Side-chain swaps in a minibinder against an XdhC family protein

The target is an XdhC family protein from Burkholderiaceae, possibly a single domain of it: MEAWLGDLQQLLAHGESAVLVTVAHTDGSAPREAGTKMLVTRDTARHTIGGGHLEWKAIEIARHLLKDGAHVPHARRLERLALGPSLGQCCGGAVVLAFERLDVGDLGWITSLAKRVAAGAATVRSVSFGPSPGAPLLSEPEPAAARADCLLWETGGVSLMTETIAPYAFPVALFGAGHVGAE

The starting design was a minibinder of 63 residues: SKREEIAEALLLLFANRANATTKEQPSDDKDLKIFLITFKNKPDTSVILIVNKKGFIVDIFLA

Predicted complex (target, then binder):
């Protein structure tokens, strides 16, 4: 189970709005890989995208979006942040962060995703960033490669984040089973 | 790759959403619905969307 997904489901079910922060793309060295998530509410932040001033800046942007996006259906932002001394990071490079303001209206797709994860099914989540975004689209991965990933696509002023949410089946047991069952 | 083809179809759909018209098509599989999405501003291009009975997208591509 994705920990951010369970936390998000609980937050939204209780009527609290949140911003889901995703590392959508990395250039060069970055603290965490694409697909890494953090949840930001008015008073809290859960999980991590790599710590340091990157997270501080991301929390600032997310809380601004919580406030300013309250009247915007599917309020979203993409922010490119250079990693270096100005952000207090030890790694060179840059990240693109995706910010999605979510509320109770998003429980439909979140619940559908949670059910698929619980059933052991991998799911592609597709999120648009543009003038008229809709709910994230959930689809089957293609081919049946269940590996988690996150990619950012851009053309003509429209950006699309696609990510595969893969259920974990054998994190520790696969390591042990691979050594015992291998010929 | 198929991943790139899906992204291309979705980008086209989102970029041209204001001009989109969706029409359900016949399906040989009663568990699937097929939608053709056409665009007034791009009449030579369309998107096919295949959805299961739970509303889950099982395929999307340019036609």
């Amino acid at each position: 189970m994705e920990a951010w997904l369970g936390d998000l489901q609980q937050l939204l079910a209780h009527g609290e709005s949140a911003v889901l922060v995703t590392v959508a793309h990395t250039d060069g060295s970055a603290p965490r890989e694409a697909g890494t998530k953090m949840l930001v509410t008015r008073d809290t932040a859960r999980h991590t995208i790599g710590g340091g001033h990157l997270e501080w800046k991301a929390i600032e942007i997310a809380r601004h979006l919580l406030k300013d996006g309250a009247h915007v259906p599917h309020a979203r932002r993409l922010e490119r942040l250079a990693l270096g001394p100005s952000l207090g990071q030890c790694c060179g490079g840059a990240v693109v962060l995706a910010f999605e303001r979510l509320d109770v209206g998003d429980l439909g797709w979140i619940t559908s995703l949670a059910k698929r994860v619980a059933a052991g099914a991998a799911t592609v989540r597709s999120v648009s960033f543009g003038p008229s975004p809709g709910a994230p689209l959930l689809s089957e991965p293609e081919p049946a490669a269940a590996r988690a990933d996150c990619l950012l696509w851009e053309t003509g002023g429209v950006s699309l984040m696609t990510e595969t949410i893969a259920p974990y089946a054998f994190p520790v047991a696969l390591f042990g089973a691979g050594h015992v069952g291998a010929e | 790759s198929k991943r790139e083809e899906i992204a291309e179809a979705l980008l086209l759909l989102f970029a041209n959403r204001a001009n989109a018209t969706t029409k359900e098509q016949p399906s040989d599989d009663k568990d699937l619905k097929i939608f053709l999405i056409t665009f007034k501003n791009k009449p030579d291009t369309s998107v096919i969307l295949i959805v299961n009975k739970k509303g889950f997208i099982v395929d999307i591509f340019l036609a």

All structures and outcomes described here were predicted by a model, and none was measured in an experiment.

Round one made the swap Lys2→Arg at the start of the binder's first helix, where the lysine lay against the target's Glu142. The variant ranked level with the starting design, which remained the incumbent. The arginine only grazed Glu142, so one long, positive side chain seemed to serve as well as another here.

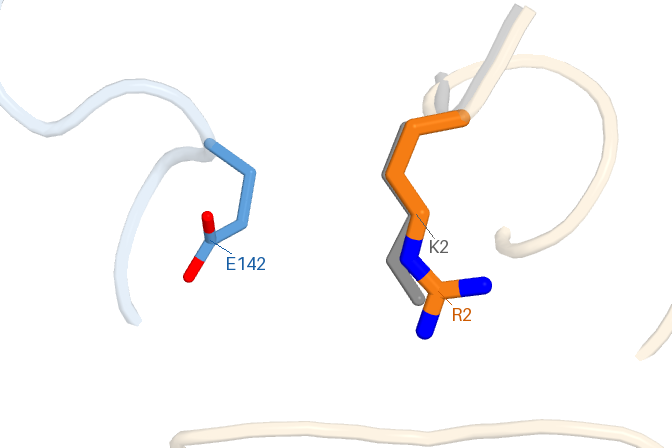
Lys2→Arg beside the target's Glu142, with the old side chain in gray, the new one in orange and target residues in blue. Each close-up shows one of several predicted models, with close polar atoms joined by dashes; the discussion ignores those that don't recur across predictions.

Round two tried Ala7→Pro in the same helix, where the alanine rested on Trp153 in a target strand. Predicted affinity decreased, and the model could not place the binder with confidence. Proline lacks the backbone NH needed for helical hydrogen bonding, so it probably distorted the helix where it met the tryptophan.

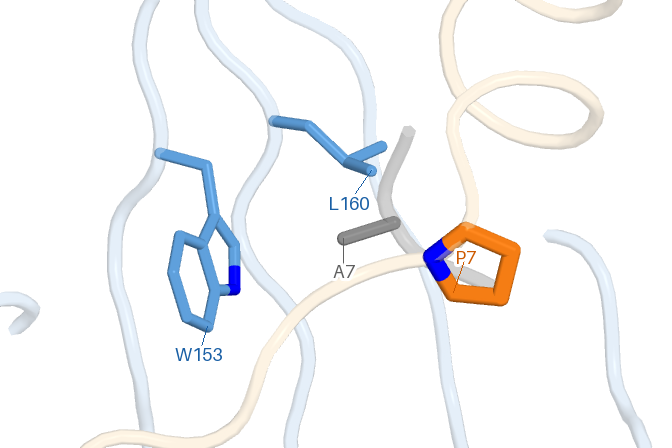
Ala7→Pro with the target's Trp153 and Leu160.

In round three, Leu10→Tyr replaced a helix residue that made a hydrophobic contact with the target's Leu160. The variant was expected to be a weaker binder and had no reliable docked position. A rigid ring with a polar tip may have fitted poorly in the space that leucine had filled.

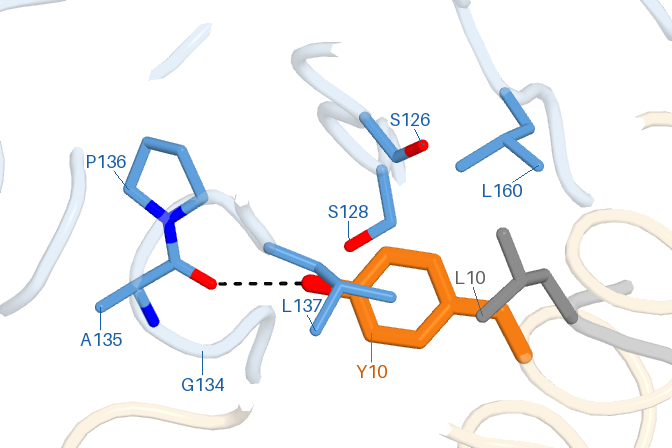
Leu10→Tyr among target residues including Ser126, Ser128, Leu137 and Leu160.

Round four combined Phe14→Val + Ala15→Tyr + Arg17→Asn. Phe14 had covered the target's Ser128, Leu137 and Leu160, Ala15 had brushed Val158, and Arg17, in the loop after the helix, had hydrogen-bonded to the backbone of Ser132. By the model, this design was less likely to bind, and its placement was uncertain. Lost hydrophobic cover, added bulk or a broken hydrogen bond could each have contributed.

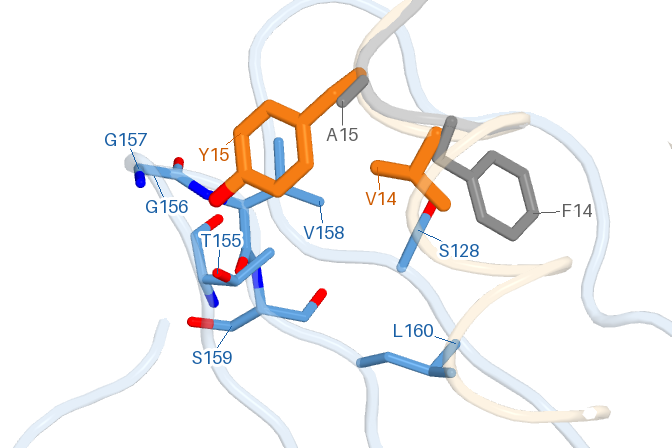
Phe14→Val and Ala15→Tyr, laid onto the earlier pose, near the target's Ser128, Thr155, Val158 and Leu160.

Round five moved to the binder's fourth strand with Phe56→Arg. The phenylalanine had lain across the target's Arg116, Leu138, Ser139 and Glu140. Predicted affinity was essentially unchanged, and the incumbent stayed. The arginine formed a salt bridge with Glu140 but brought its positive charge close to Arg116 and no longer touched Leu138 or Ser139. The gain and the losses plausibly cancelled.

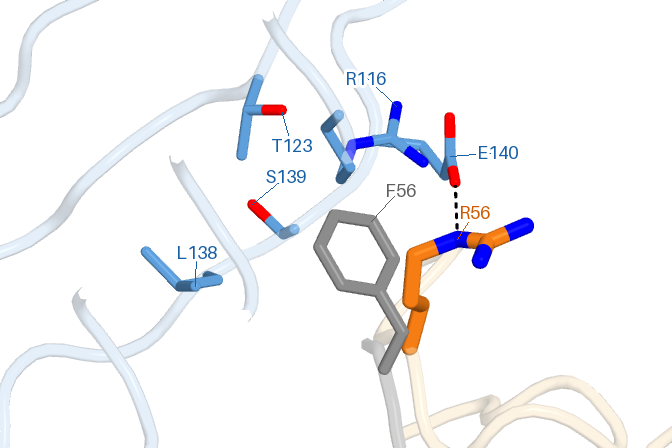
Phe56→Arg with the target's Arg116, Thr123, Leu138, Ser139 and Glu140.

Round six tested Phe56→Leu, replacing the same ring on the patch formed by the target's Arg116 and Leu138 through Glu140. This variant ranked better and became the incumbent. Leucine kept the same partners, so the contacts alone did not explain the gain. A smaller nonpolar side chain may have settled more easily there, without the repulsion that arginine had introduced.

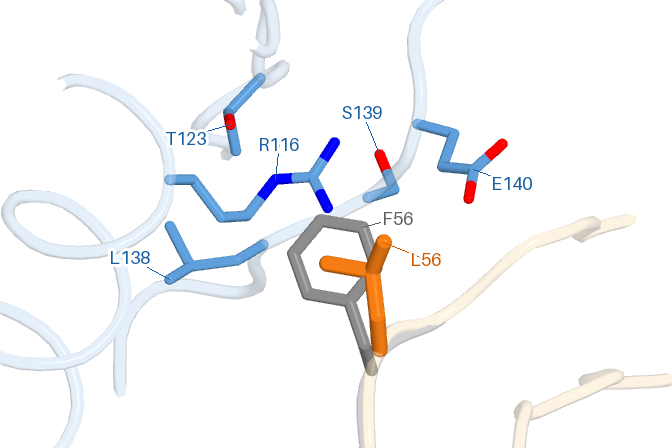
Phe56→Leu with the target's Arg116, Thr123, Leu138, Ser139 and Glu140.

Round seven brought Ala7→Leu + Leu11→Tyr + Ala15→Glu, along one face of the first helix. In the incumbent, Ala7 met the target's Trp153 and Ala15 met Val158, while Leu11 nestled among Trp153, Thr155, Val158, Ser159 and Leu160. Predicted affinity fell sharply, and no dependable complex emerged. Enlarging all three side chains may have held the helix away from the target's strands, though the blame could not be divided.

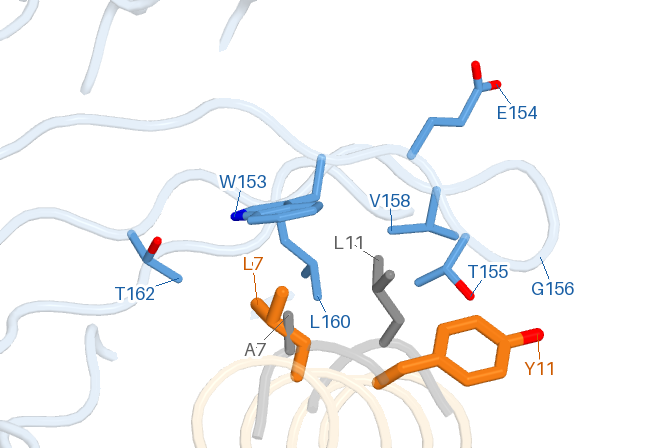
Leu11→Tyr and Ala7→Leu near the target's Trp153, Thr155, Val158, Leu160 and Thr162.

Round eight paired Leu11→Phe + Phe14→Gln. Both old residues touched the target's Leu160, with Leu11 also reaching toward Trp153 and Val158, and Phe14 toward Ser128 and Leu137. The model rated the variant far less likely to bind and could not settle on its position. One swap added bulk to a hydrophobic cluster and the other made it more polar, and either might have disturbed it.

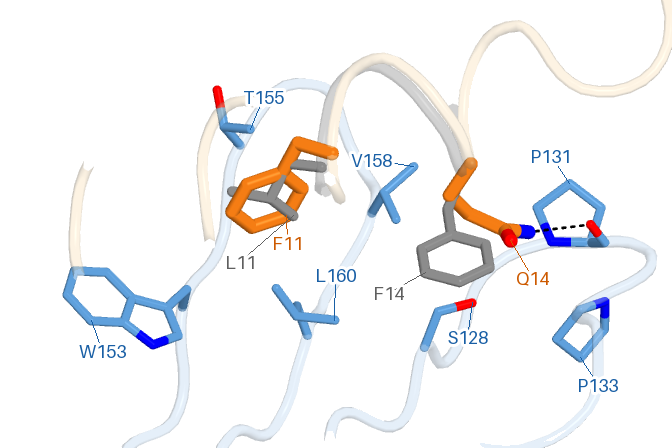
Leu11→Phe and Phe14→Gln near the target's Ser128, Trp153, Val158 and Leu160.

Round nine took Ala15→Glu alone, at the helix position that touched the target's Val158. The design ranked worse. Glutamate still lay against Val158 and found no polar partner. In this pose, it probably paid the cost of holding a charge beside a nonpolar surface with nothing in return.

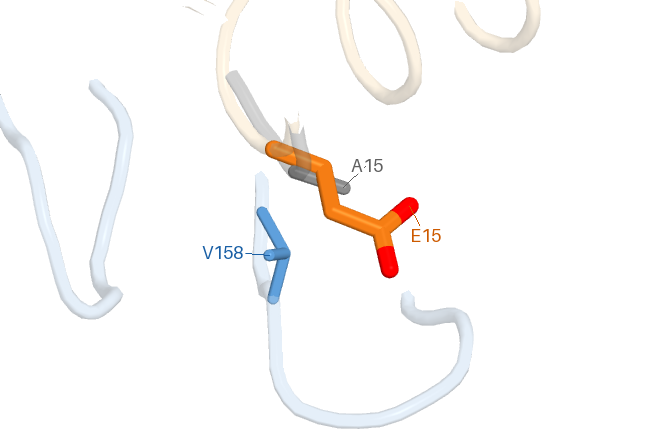
Ala15→Glu beside the target's Val158.

In round ten, Phe14→Asn removed the ring that spanned the target's Ser128, Leu137 and Leu160. A much weaker binder was expected, and the model lost confidence in the complex. With the rest of the helix unchanged, the small amide apparently could not make up for the lost hydrophobic contact.

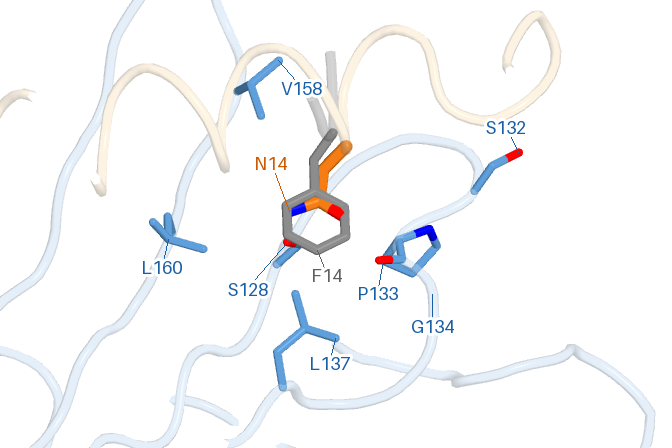
Phe14→Asn among target residues including Ser128, Gly134, Leu137 and Leu160.

Round eleven combined Lys2→Ser + Ala7→Leu + Leu10→Glu, whose original residues touched the target's Glu142, Trp153 and Leu160, respectively. Predicted affinity decreased steeply, leaving no trustworthy pose. A carboxylate facing Leu160 and crowding against Trp153 were both plausible causes, but no swap in this set was tested alone.

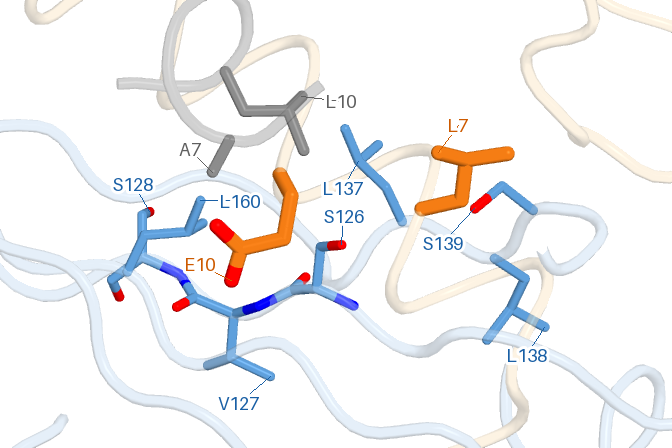
Leu10→Glu and Ala7→Leu, laid onto the earlier pose, near the target's Ser126, Ser128, Leu137 and Leu160.

Round twelve isolated Leu11→Tyr, in the niche lined by the target's Trp153, Thr155 and Val158 through Leu160. It ranked far worse, without a convincing bound arrangement. Tyrosine was probably too long and rigid for a site that suited leucine. This swap alone could have accounted for the drop in round seven, although that did not clear its companions.

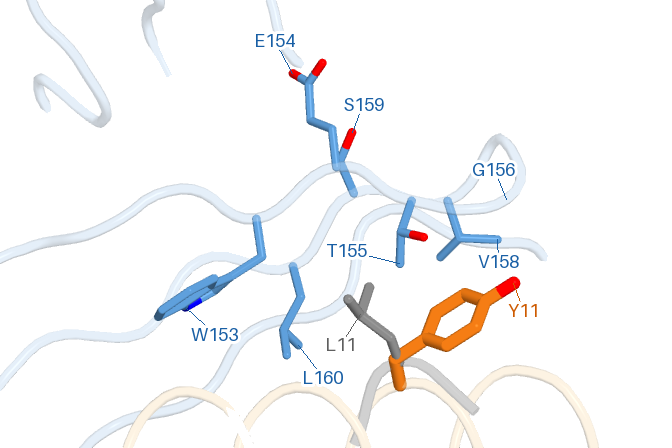
Leu11→Tyr among target residues including Trp153, Thr155, Val158 and Leu160.

Round thirteen made Arg3→Ile + Ala7→Val + Ile57→Glu. Arg3 had formed a salt bridge with the target's Asp149, hydrogen-bonded to Thr162 and leaned on Leu151 and Trp153, which Ala7 also touched. Ile57, in the fourth strand, had contacted Leu137 and Ser139 and paired its backbone with Leu138 and Glu140. Binding became far less likely by the model, and the pose was unresolved. Altering both the helix anchor and the paired strand may have loosened two attachments at once.

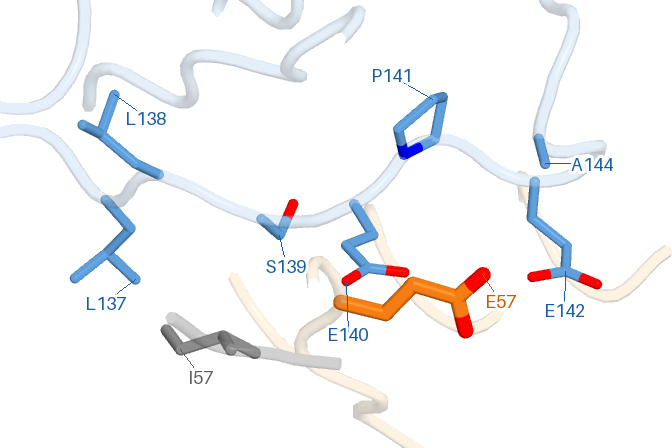
Ile57→Glu, laid onto the earlier pose, near the target's Leu137, Leu138, Ser139 and Glu140.

Round fourteen joined Ile6→Arg + Phe14→Asn + Ala15→Glu, all in the first helix. Ile6 had no lasting contact with the target, Phe14 covered Ser128, Leu137 and Leu160, and Ala15 touched Val158. Predicted affinity increased greatly, and the variant became the incumbent.

Arg6 formed a salt bridge with the target's Glu142. Asn14 hydrogen-bonded to Ser128 and to the backbone of Gly134 and Ala135, while Glu15 left Val158 and hydrogen-bonded to Ser128 and the backbone of Gly130 and Ser132. Elsewhere, the binder's Glu8 reached Thr155, Leu13 reached Leu137, and Arg17 now bonded to the backbone of Ala135. Lys2 let go of Glu142, and Arg3 lost its contact with Leu151 and a hydrogen bond to Thr162.

Asn14 and Glu15 had each lowered predicted affinity alone, so their value depended on context. The helix seems to have shifted into a position where both could engage the exposed backbone of the target's loop. Arg6 may have steadied that position, but its share was never isolated.

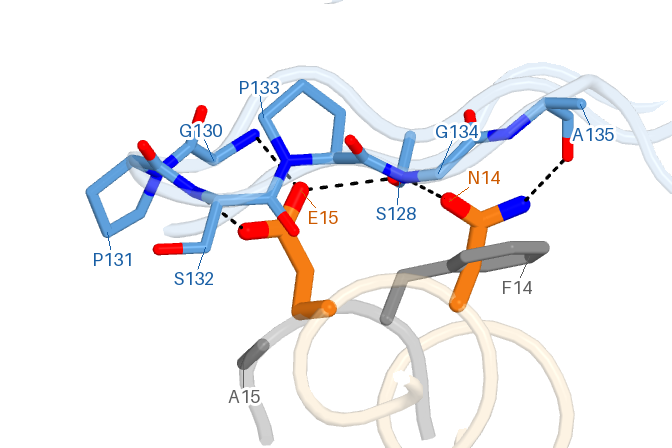
Phe14→Asn and Ala15→Glu, with the old binder laid onto the new pose, beside the target's Ser128 and Gly130 through Ala135.

Round fifteen changed two binder loop residues with Arg17→Gln + Lys54→Glu. Arg17 had hydrogen-bonded to the backbone of the target's Ala135, and Lys54 had sat near the similarly charged Arg116. The result was expected to be a stronger binder and took over as incumbent. Gln17 kept the bond to Ala135 and also touched Gly134, while Glu54 formed a salt bridge with Arg116, despite lying near the negative Glu140. Asn14 gained hydrogen bonds to Arg76 and the backbone of Ser128, and Leu10 parted from Leu160. Turning repulsion into attraction was a likely benefit, though either swap could have contributed.

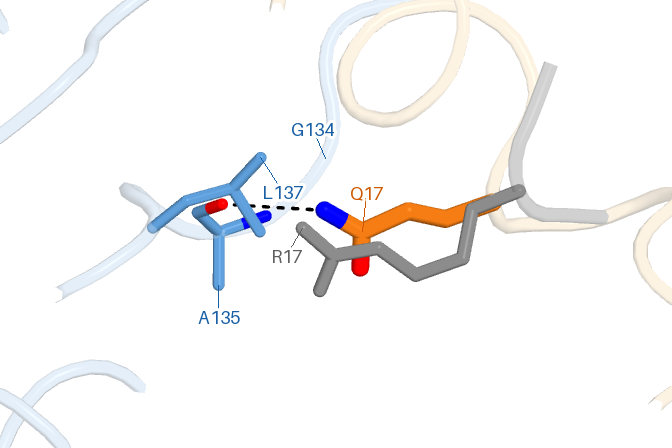
Arg17→Gln with the target's Gly134, Ala135 and Leu137.

Round sixteen tried Leu11→Phe + Asn14→Leu + Asn16→Leu in the first helix. Leu11 had rested on the target's Val158 and Leu160, Asn14 had hydrogen-bonded to Arg76, Ser128, Gly134 and Ala135, and Asn16 had only skimmed Ser132. The variant ranked worse and was set aside. Phe11 touched Thr155 and Val158 but not Leu160, and Leu16 made no persistent contact. Leu14 lay against Ser126 through Ser128, Leu137 and Leu160, keeping only its backbone bond to Gly134. Farther up the helix, Arg3 lost its salt bridge to Asp149, and both it and Glu4 left Trp153. The added nonpolar contact apparently did not repay these losses.

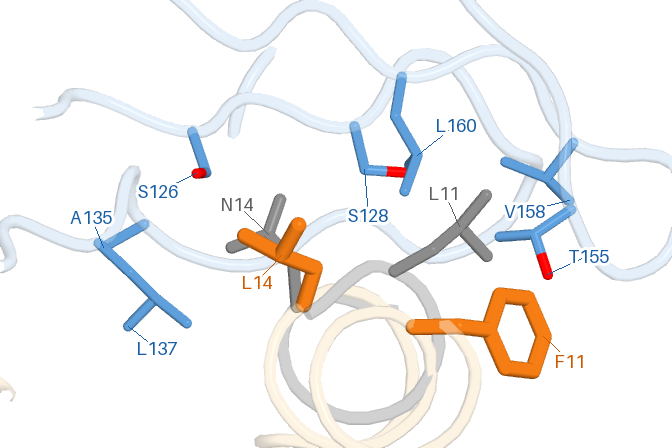
Asn14→Leu and Leu11→Phe near the target's Ser128, Ala135, Leu137, Val158 and Leu160.

The best design was therefore the one from round fifteen, carrying Ile6→Arg + Phe14→Asn + Ala15→Glu + Arg17→Gln + Lys54→Glu + Phe56→Leu. It ranked far better than the start, with a confidently predicted interface.

Its sequence was: SKREERAEALLLLNENQANATTKEQPSDDKDLKIFLITFKNKPDTSVILIVNKEGLIVDIFLA

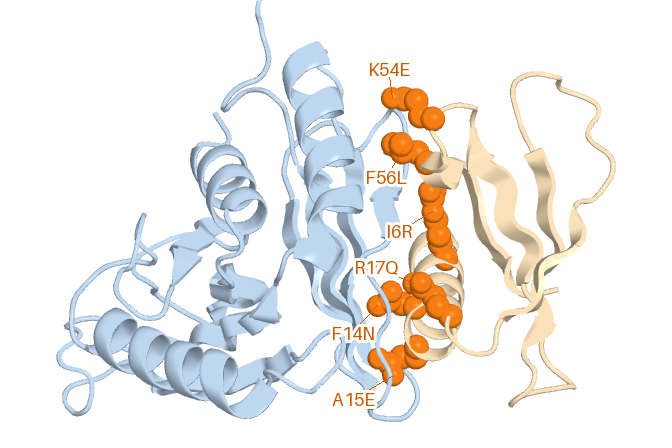
The whole final complex, with the target in pale blue, the binder in pale orange and side chains that differ from the start as orange spheres.

Against this target, the predictions favored a first helix with compact nonpolar side chains facing the strands: alanine at binder position 7 against Trp153, and leucine at 11 against Val158 and Leu160. Arginines at 3 and 6 complemented the target's Asp149 and Glu142. Where the helix ended, the model preferred Asn14 and Glu15 bonding to Ser128 and the following loop, with Gln17 alongside. That polar pair paid off only when introduced together with Arg6.

On the other side of the interface, the predictions favored leucine at binder position 56 over the target's Arg116 and Leu138 through Glu140. The best design also kept Ile57 against Leu137 with its backbone paired to the target, and placed an acidic residue at 54 near Arg116. The changes to avoid, by the model, were proline at 7, tyrosine at 10 or 11, and a lone polar swap at 14 or 15. Larger side chains at 7 and phenylalanine at 11 also appeared only in poorer designs, though always alongside other swaps.